Client: Here is the target, a DUF5318 domain-containing protein from Actinomycetota: MDYRLLREATLAGVRAGRIPRSDACDAHPELLRAARSYSEKTAEPCPLCGEGLLALVRYVFGPRLPPSGRCVATTGDWERIRRRKGDFTCYVVEVCPDCSWNHLRSRFGVAGCG

And the starting minibinder: GLMEMIRALFEEEPGLSEAEKRELERKVLEIFRRSRNFAEARDAVRRLFRENGLENKAIHQVILKEAFQEYRRENQ

Predicted starting complex, target first:
């Protein structure tokens, strides 16, 4: 699932004053830590502040993973998930570490080898 | 869609029956209806989670925000 249309609607709402900037830039402290430490760094500027570069944080949910999900950043992390039995769901979140902008980018299923 | 996002809040809760999940989903929608902005909805859902022994998770806040914005677009 691709969240591009929802993302652009949210941005339009913030720029028009319908959505407070504090609602858009409300990244949870755990999400910010993940964006700094367990993320894919991109060259894409933050759509709101224009100064920070977006980080992609990936959370995986499924059997025998923590209820809070597992943050995956490396090929090794992905290999561990793919060796498990069952179906997994991955959420990709874009985060600006500078202003705390955050939004879903995608959601997709990952089938394990099991 | 809106209901997919709300379901995702409870998808990985092994201690909840399907009936419990549906009731919590209904309560989230009621919170959305009554809330003036996301901050109010977020705080109310955090309370709902605490009252039901559920952990508030960072990814849930992201999902909840998008669900709330979609709710507002559909009902505004």
């Amino acid at each position: 699932m691709d969240y591009r249309l929802l993302r652009e609607a949210t941005l339009a709402g913030v720029r028009a004053g319908r959505i407070p900037r504090s609602d858009a830039c409300d990244a949870h402290p755990e999400l910010l830590r993940a964006a700094r430490s367990y993320s894919e760094k991109t060259a894409e500027p933050c759509p709101l502040c224009g100064e920070g570069l977006l980080a992609l944080v990936r959370y995986v949910f499924g059997p025998r993973l923590p209820p809070s999900g597992r943050c995956v950043a490396t090929t090794g992390d992905w290999e561990r998930i793919r060796r498990r039995k069952g179906d997994f769901t991955c959420y990709v979140v874009e985060v600006c570490p500078d202003c705390s902008w955050n939004h879903l980018r995608s959601r997709f299923g990952v089938a394990g080898c099991g | 869609g809106l209901m997919e996002m709300i379901r995702a809040l409870f998808e990985e809760e092994p201690g909840l029956s399907e009936a419990e999940k549906r009731e919590l989903e209904r309560k989230v929608l009621e919170i959305f209806r009554r809330s003036r902005n996301f901050a109010e909805a977020r705080d109310a859902v955090r309370r709902l989670f605490r009252e039901n022994g559920l952990e508030n998770k960072a990814i849930h806040q992201v999902i909840l925000k998008e669900a709330f914005q979609e709710y507002r677009r559909e009902n505004q």

Where do they meet?

Consultant: Everything I say about structures and binding comes from computed predictions, not measurements. Binder helix 4 lies across target strands bearing Tyr59, Phe61, Tyr91, Val93 and Leu104. Beside this largely hydrophobic surface, the target's Asp23, Asp26 and Asn102 form an acidic, polar patch.

Client: What does E11M do?

Consultant: Binder loop residue Glu11 only grazes target Thr89 and Tyr91. Computed binding holds level, so the parent stays. Methionine reaches target Phe61, to no evident benefit.

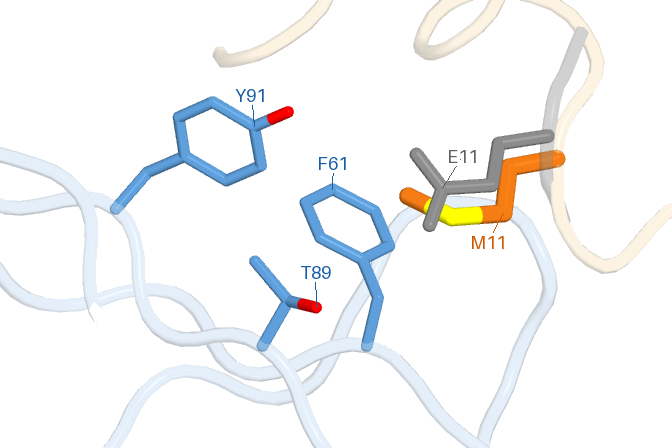
E11M near target Phe61, Thr89 and Tyr91, with the old side chain gray, the new one orange and target residues blue. These views use one predicted model apiece and draw its polar contacts as dashes; some don't hold up in repeat predictions, and the text doesn't count them.

Client: And E11Q?

Consultant: Replacing the same lightly engaged glutamate gives another tie. Glutamine brushes target Tyr91, and the charge here seems unimportant.

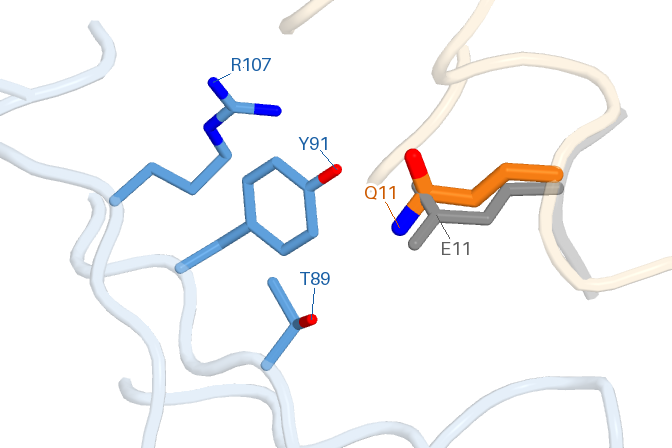
E11Q with target Thr89, Tyr91 and Arg107.

Client: What about K65H?

Consultant: Lys65, on binder helix 4, hydrogen-bonds to the target backbone at Asp23, Ala24 and Asn102 and to Asn102's side chain, and forms a salt bridge with Asp26. The mutant comes out behind in the prediction. Histidine merely skims Asp23 and Ala24, probably lacking the reach and charge for that network.

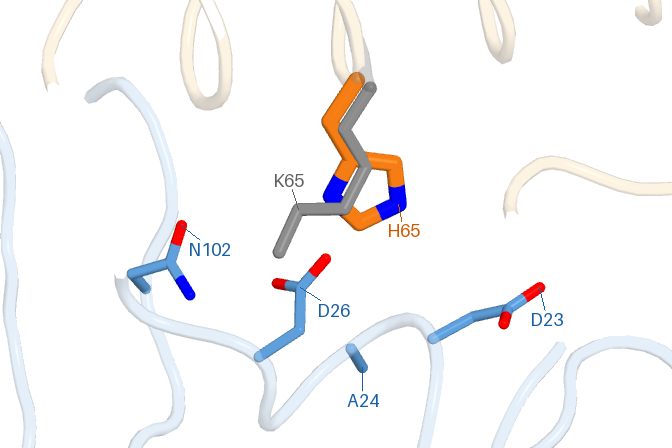
K65H with target Asp23, Ala24, Asp26 and Asn102.

Client: And K65L?

Consultant: The same lysine network is involved, and computed binding goes down sharply. Leucine rests against target Ala24, but its hydrocarbon side chain cannot replace the polar bonds, which likely explains the drop.

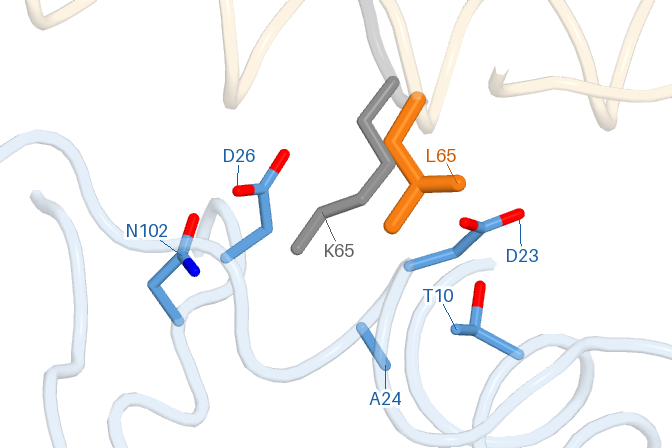
K65L with target Thr10, Asp23, Ala24, Asp26 and Asn102.

Client: How does E66T fare?

Consultant: Glu66, on binder helix 4, lies against target His103 and Leu104, hydrogen-bonding to the former and to the latter's backbone. The mutant comes out ahead in the prediction and becomes the parent. Threonine gives up those bonds and nestles against target Tyr3 and Leu104. Binder Met5 also meets Tyr3, and binder Arg42 gains a salt bridge to target Asp26. A compact, uncharged residue may let the surfaces settle together.

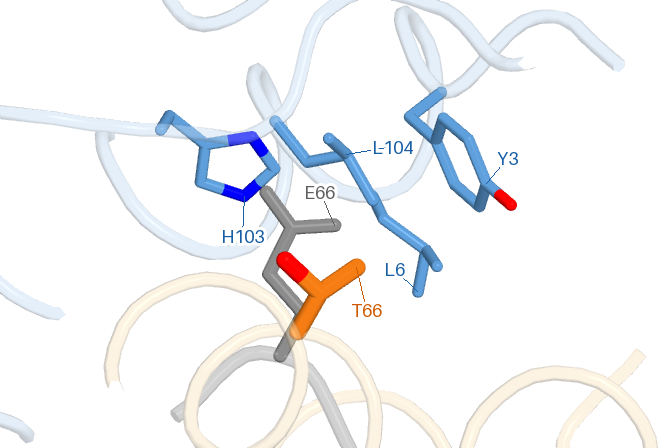
E66T with target Tyr3, Leu6, His103 and Leu104.

Client: What about M5F?

Consultant: Met5, on binder helix 1, touches target Tyr3. Computed binding is about unchanged, so methionine stays. Phenylalanine also meets Tyr3, but binder Thr66 loses that contact, perhaps offsetting gains elsewhere.

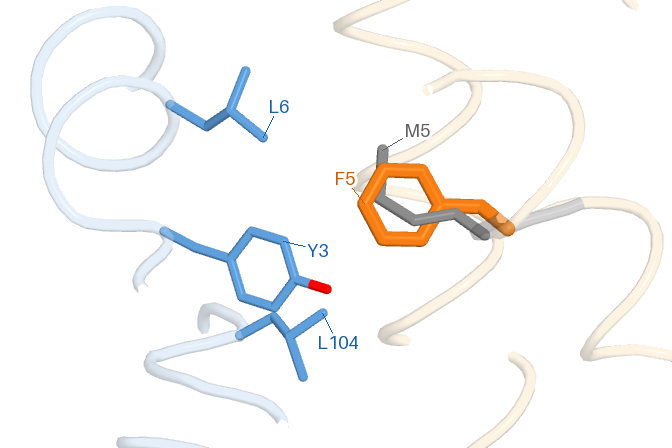
M5F with target Tyr3, Leu6 and Leu104.

Client: And E4Q/A58E together?

Consultant: Glu4, on binder helix 1, grazes target Arg107, while Ala58, on binder helix 4, touches target His28. The pair ties with the parent in the prediction and is dropped. Gln4 leans on Arg107, and Glu58 contacts target His28, Glu30 and Leu31 and hydrogen-bonds to target Tyr59. Placing an acid beside Glu30 might cancel the benefit.

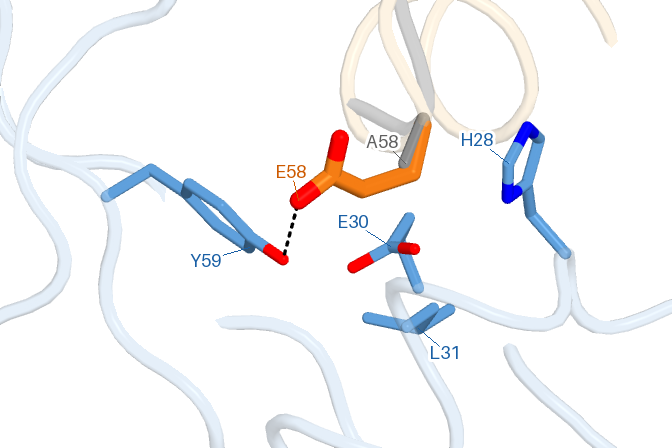
A58E with target His28, Glu30, Leu31 and Tyr59.

Client: What happens with T66R?

Consultant: Binder Thr66 sits against target Tyr3 and Leu104. This mutant comes out far behind in the prediction. Arginine keeps both contacts and adds target Leu6, but binder Met5 and Phe38 lose their packing against target Tyr3 and Asp23, respectively. A long, charged side chain probably disturbs the surrounding fit.

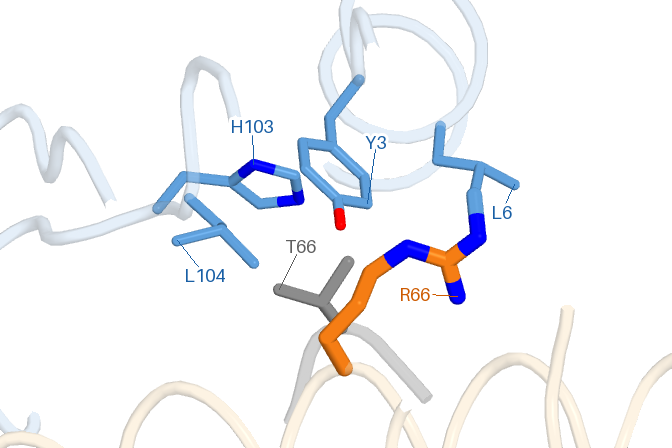
T66R with target Tyr3, Leu6, His103 and Leu104.

Client: And I59L?

Consultant: Ile59, on binder helix 4, presses against target Tyr59 and Phe61. Computed binding hardly moves, and isoleucine stays. Leucine touches both rings plus target Tyr91, suggesting that either hydrophobic shape serves.

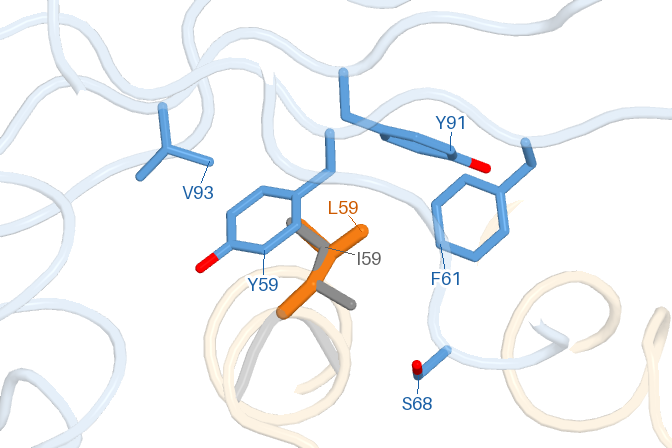
I59L with target Tyr59, Phe61, Ser68, Tyr91 and Val93.

Client: What does E70I do?

Consultant: Glu70, on binder helix 4, rests against target Leu6. Computed binding goes up, making this the parent. Isoleucine keeps that contact, plausibly suiting leucine better than a carboxylate does. Elsewhere, binder Met5, Glu12 and Ala58 pick up target Leu104, Pro67 and Glu30, respectively, while binder Lys57 leaves Pro67.

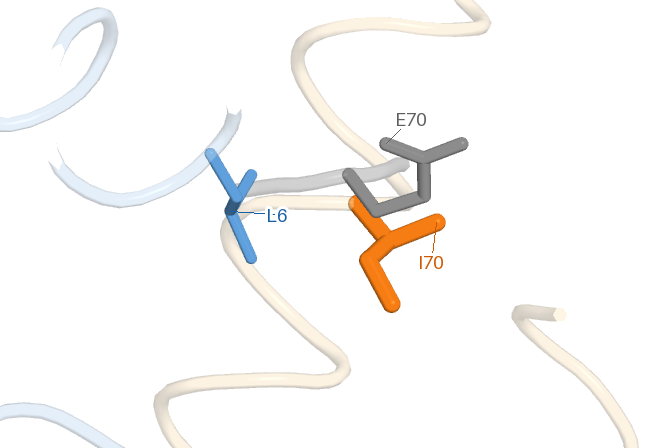
E70I with target Leu6.

Client: How about A58V?

Consultant: Binder Ala58 now touches target His28, Glu30 and Leu31. The prediction is a draw, so alanine remains. Valine meets the same partners, and its extra bulk apparently adds little.

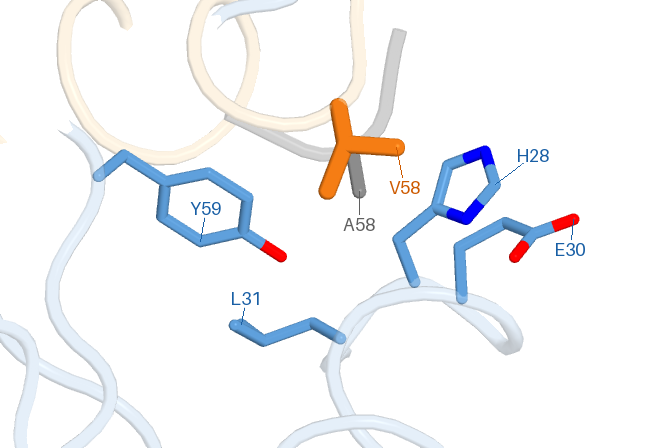
A58V with target His28, Glu30, Leu31 and Tyr59.

Client: And E12F?

Consultant: Glu12, in a binder loop, lies against target Phe61 and Pro67. Computed binding stays level, and the parent stands. Phenylalanine keeps Phe61 but swaps Pro67 for target Gly62, seemingly an even trade.

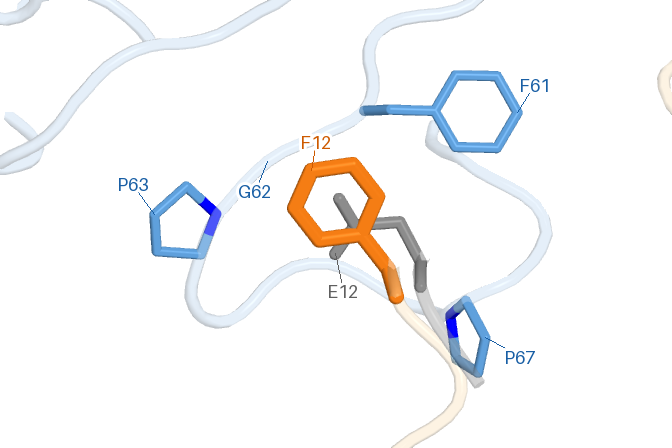
E12F with target Phe61, Gly62, Pro63 and Pro67.

Client: What about E12M/K65P?

Consultant: Binder Glu12 has those same partners, and binder Lys65 holds its network around target Asp26. The mutant falls far behind in the prediction. Met12 touches target Phe61 and Gly62, Pro65 makes no lasting contact, and binder Phe38 and Gln61 lose hydrogen bonds to target Asp23 and Asp26. Given the other Lys65 mutants and proline's tendency to break helices, I suspect K65P, though neither change is isolated.

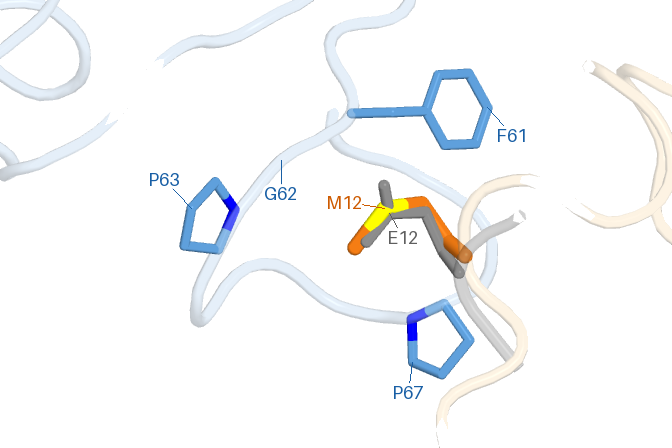
E12M with target Phe61, Gly62, Pro63 and Pro67.

Client: And I59T?

Consultant: Binder Ile59 now sits among target Tyr59, Phe61 and Tyr91. Computed binding goes down. Threonine hydrogen-bonds to target Ser68's backbone but loses Tyr91, while binder Met5 and Val62 slip off target Leu104. This aromatic patch probably prefers a larger, nonpolar partner.

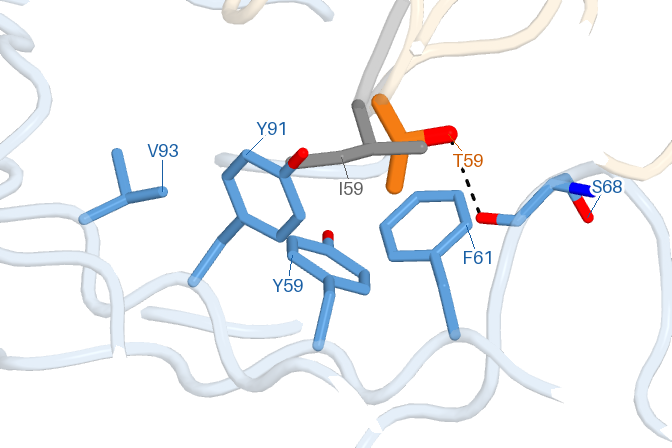
I59T with target Tyr59, Phe61, Ser68, Tyr91 and Val93.

Client: How does E12W/H60L fare?

Consultant: Binder Glu12 contacts target Phe61 and Pro67, and His60, on binder helix 4, just brushes Pro67. The pair comes out even in the prediction and is not kept. Tryptophan spreads over target Phe61, Gly62, Pro63 and Pro67, while Leu60 finds no stable partner. The changes may cancel, or both may matter little.

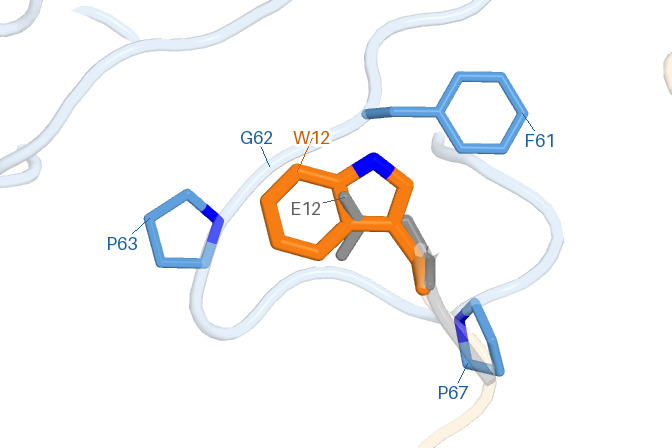
E12W, from E12W/H60L, with target Phe61, Gly62, Pro63 and Pro67.

Client: And E12W/N56L?

Consultant: Binder Glu12 again starts on target Phe61 and Pro67, while binder loop residue Asn56 has no consistent target contact. This mutant comes out ahead in the prediction and becomes the parent. Tryptophan covers the same patch as before, and Leu56 grazes target His28. Binder Ala39 gains a backbone hydrogen bond to target Asp23, and binder His60 meets target Ser68. The broad ring may help when His60 is retained, or Leu56 may adjust its loop, but neither change can take sole credit.

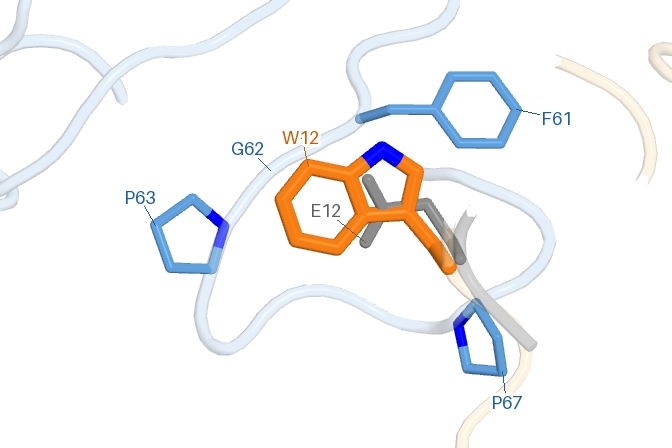
E12W, from E12W/N56L, with target Phe61, Gly62, Pro63 and Pro67.

Client: Which design is best overall?

Consultant: The one carrying E12W/N56L/E66T/E70I, which comes out far ahead of the start in the prediction, with a confidently modelled interface: GLMEMIRALFEWEPGLSEAEKRELERKVLEIFRRSRNFAEARDAVRRLFRENGLELKAIHQVILKTAFQIYRRENQ

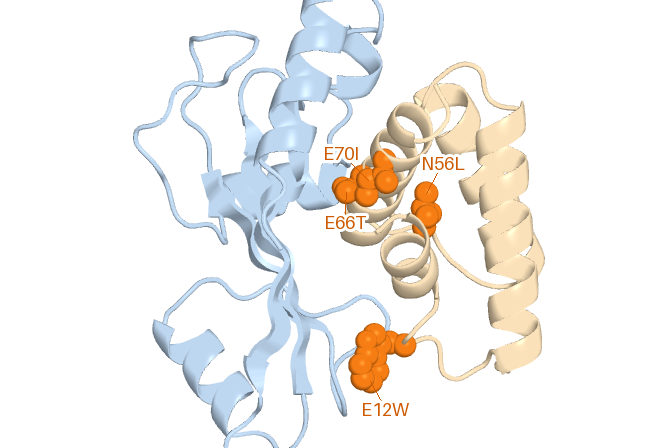
The final complex, with the target pale blue, the binder pale orange and side chains that differ from the start as orange spheres.

Client: So what does this target want from a binder?

Consultant: The predictions favor an interface carried by binder helix 4: lysine at 65 for the target's acidic patch, isoleucine or leucine at 59 for its aromatic rings, compact threonine at 66 against target Tyr3 and Leu104, and hydrophobic isoleucine at 70 against target Leu6. In the binder's loops, they favor Trp12 together with Leu56. The changes tried at binder positions 4, 5, 11 and 58 make little computed difference, so extra contacts alone are a poor guide. The predictions argue against replacing binder Lys65, putting a long, charged residue at 66, or making 59 small and polar.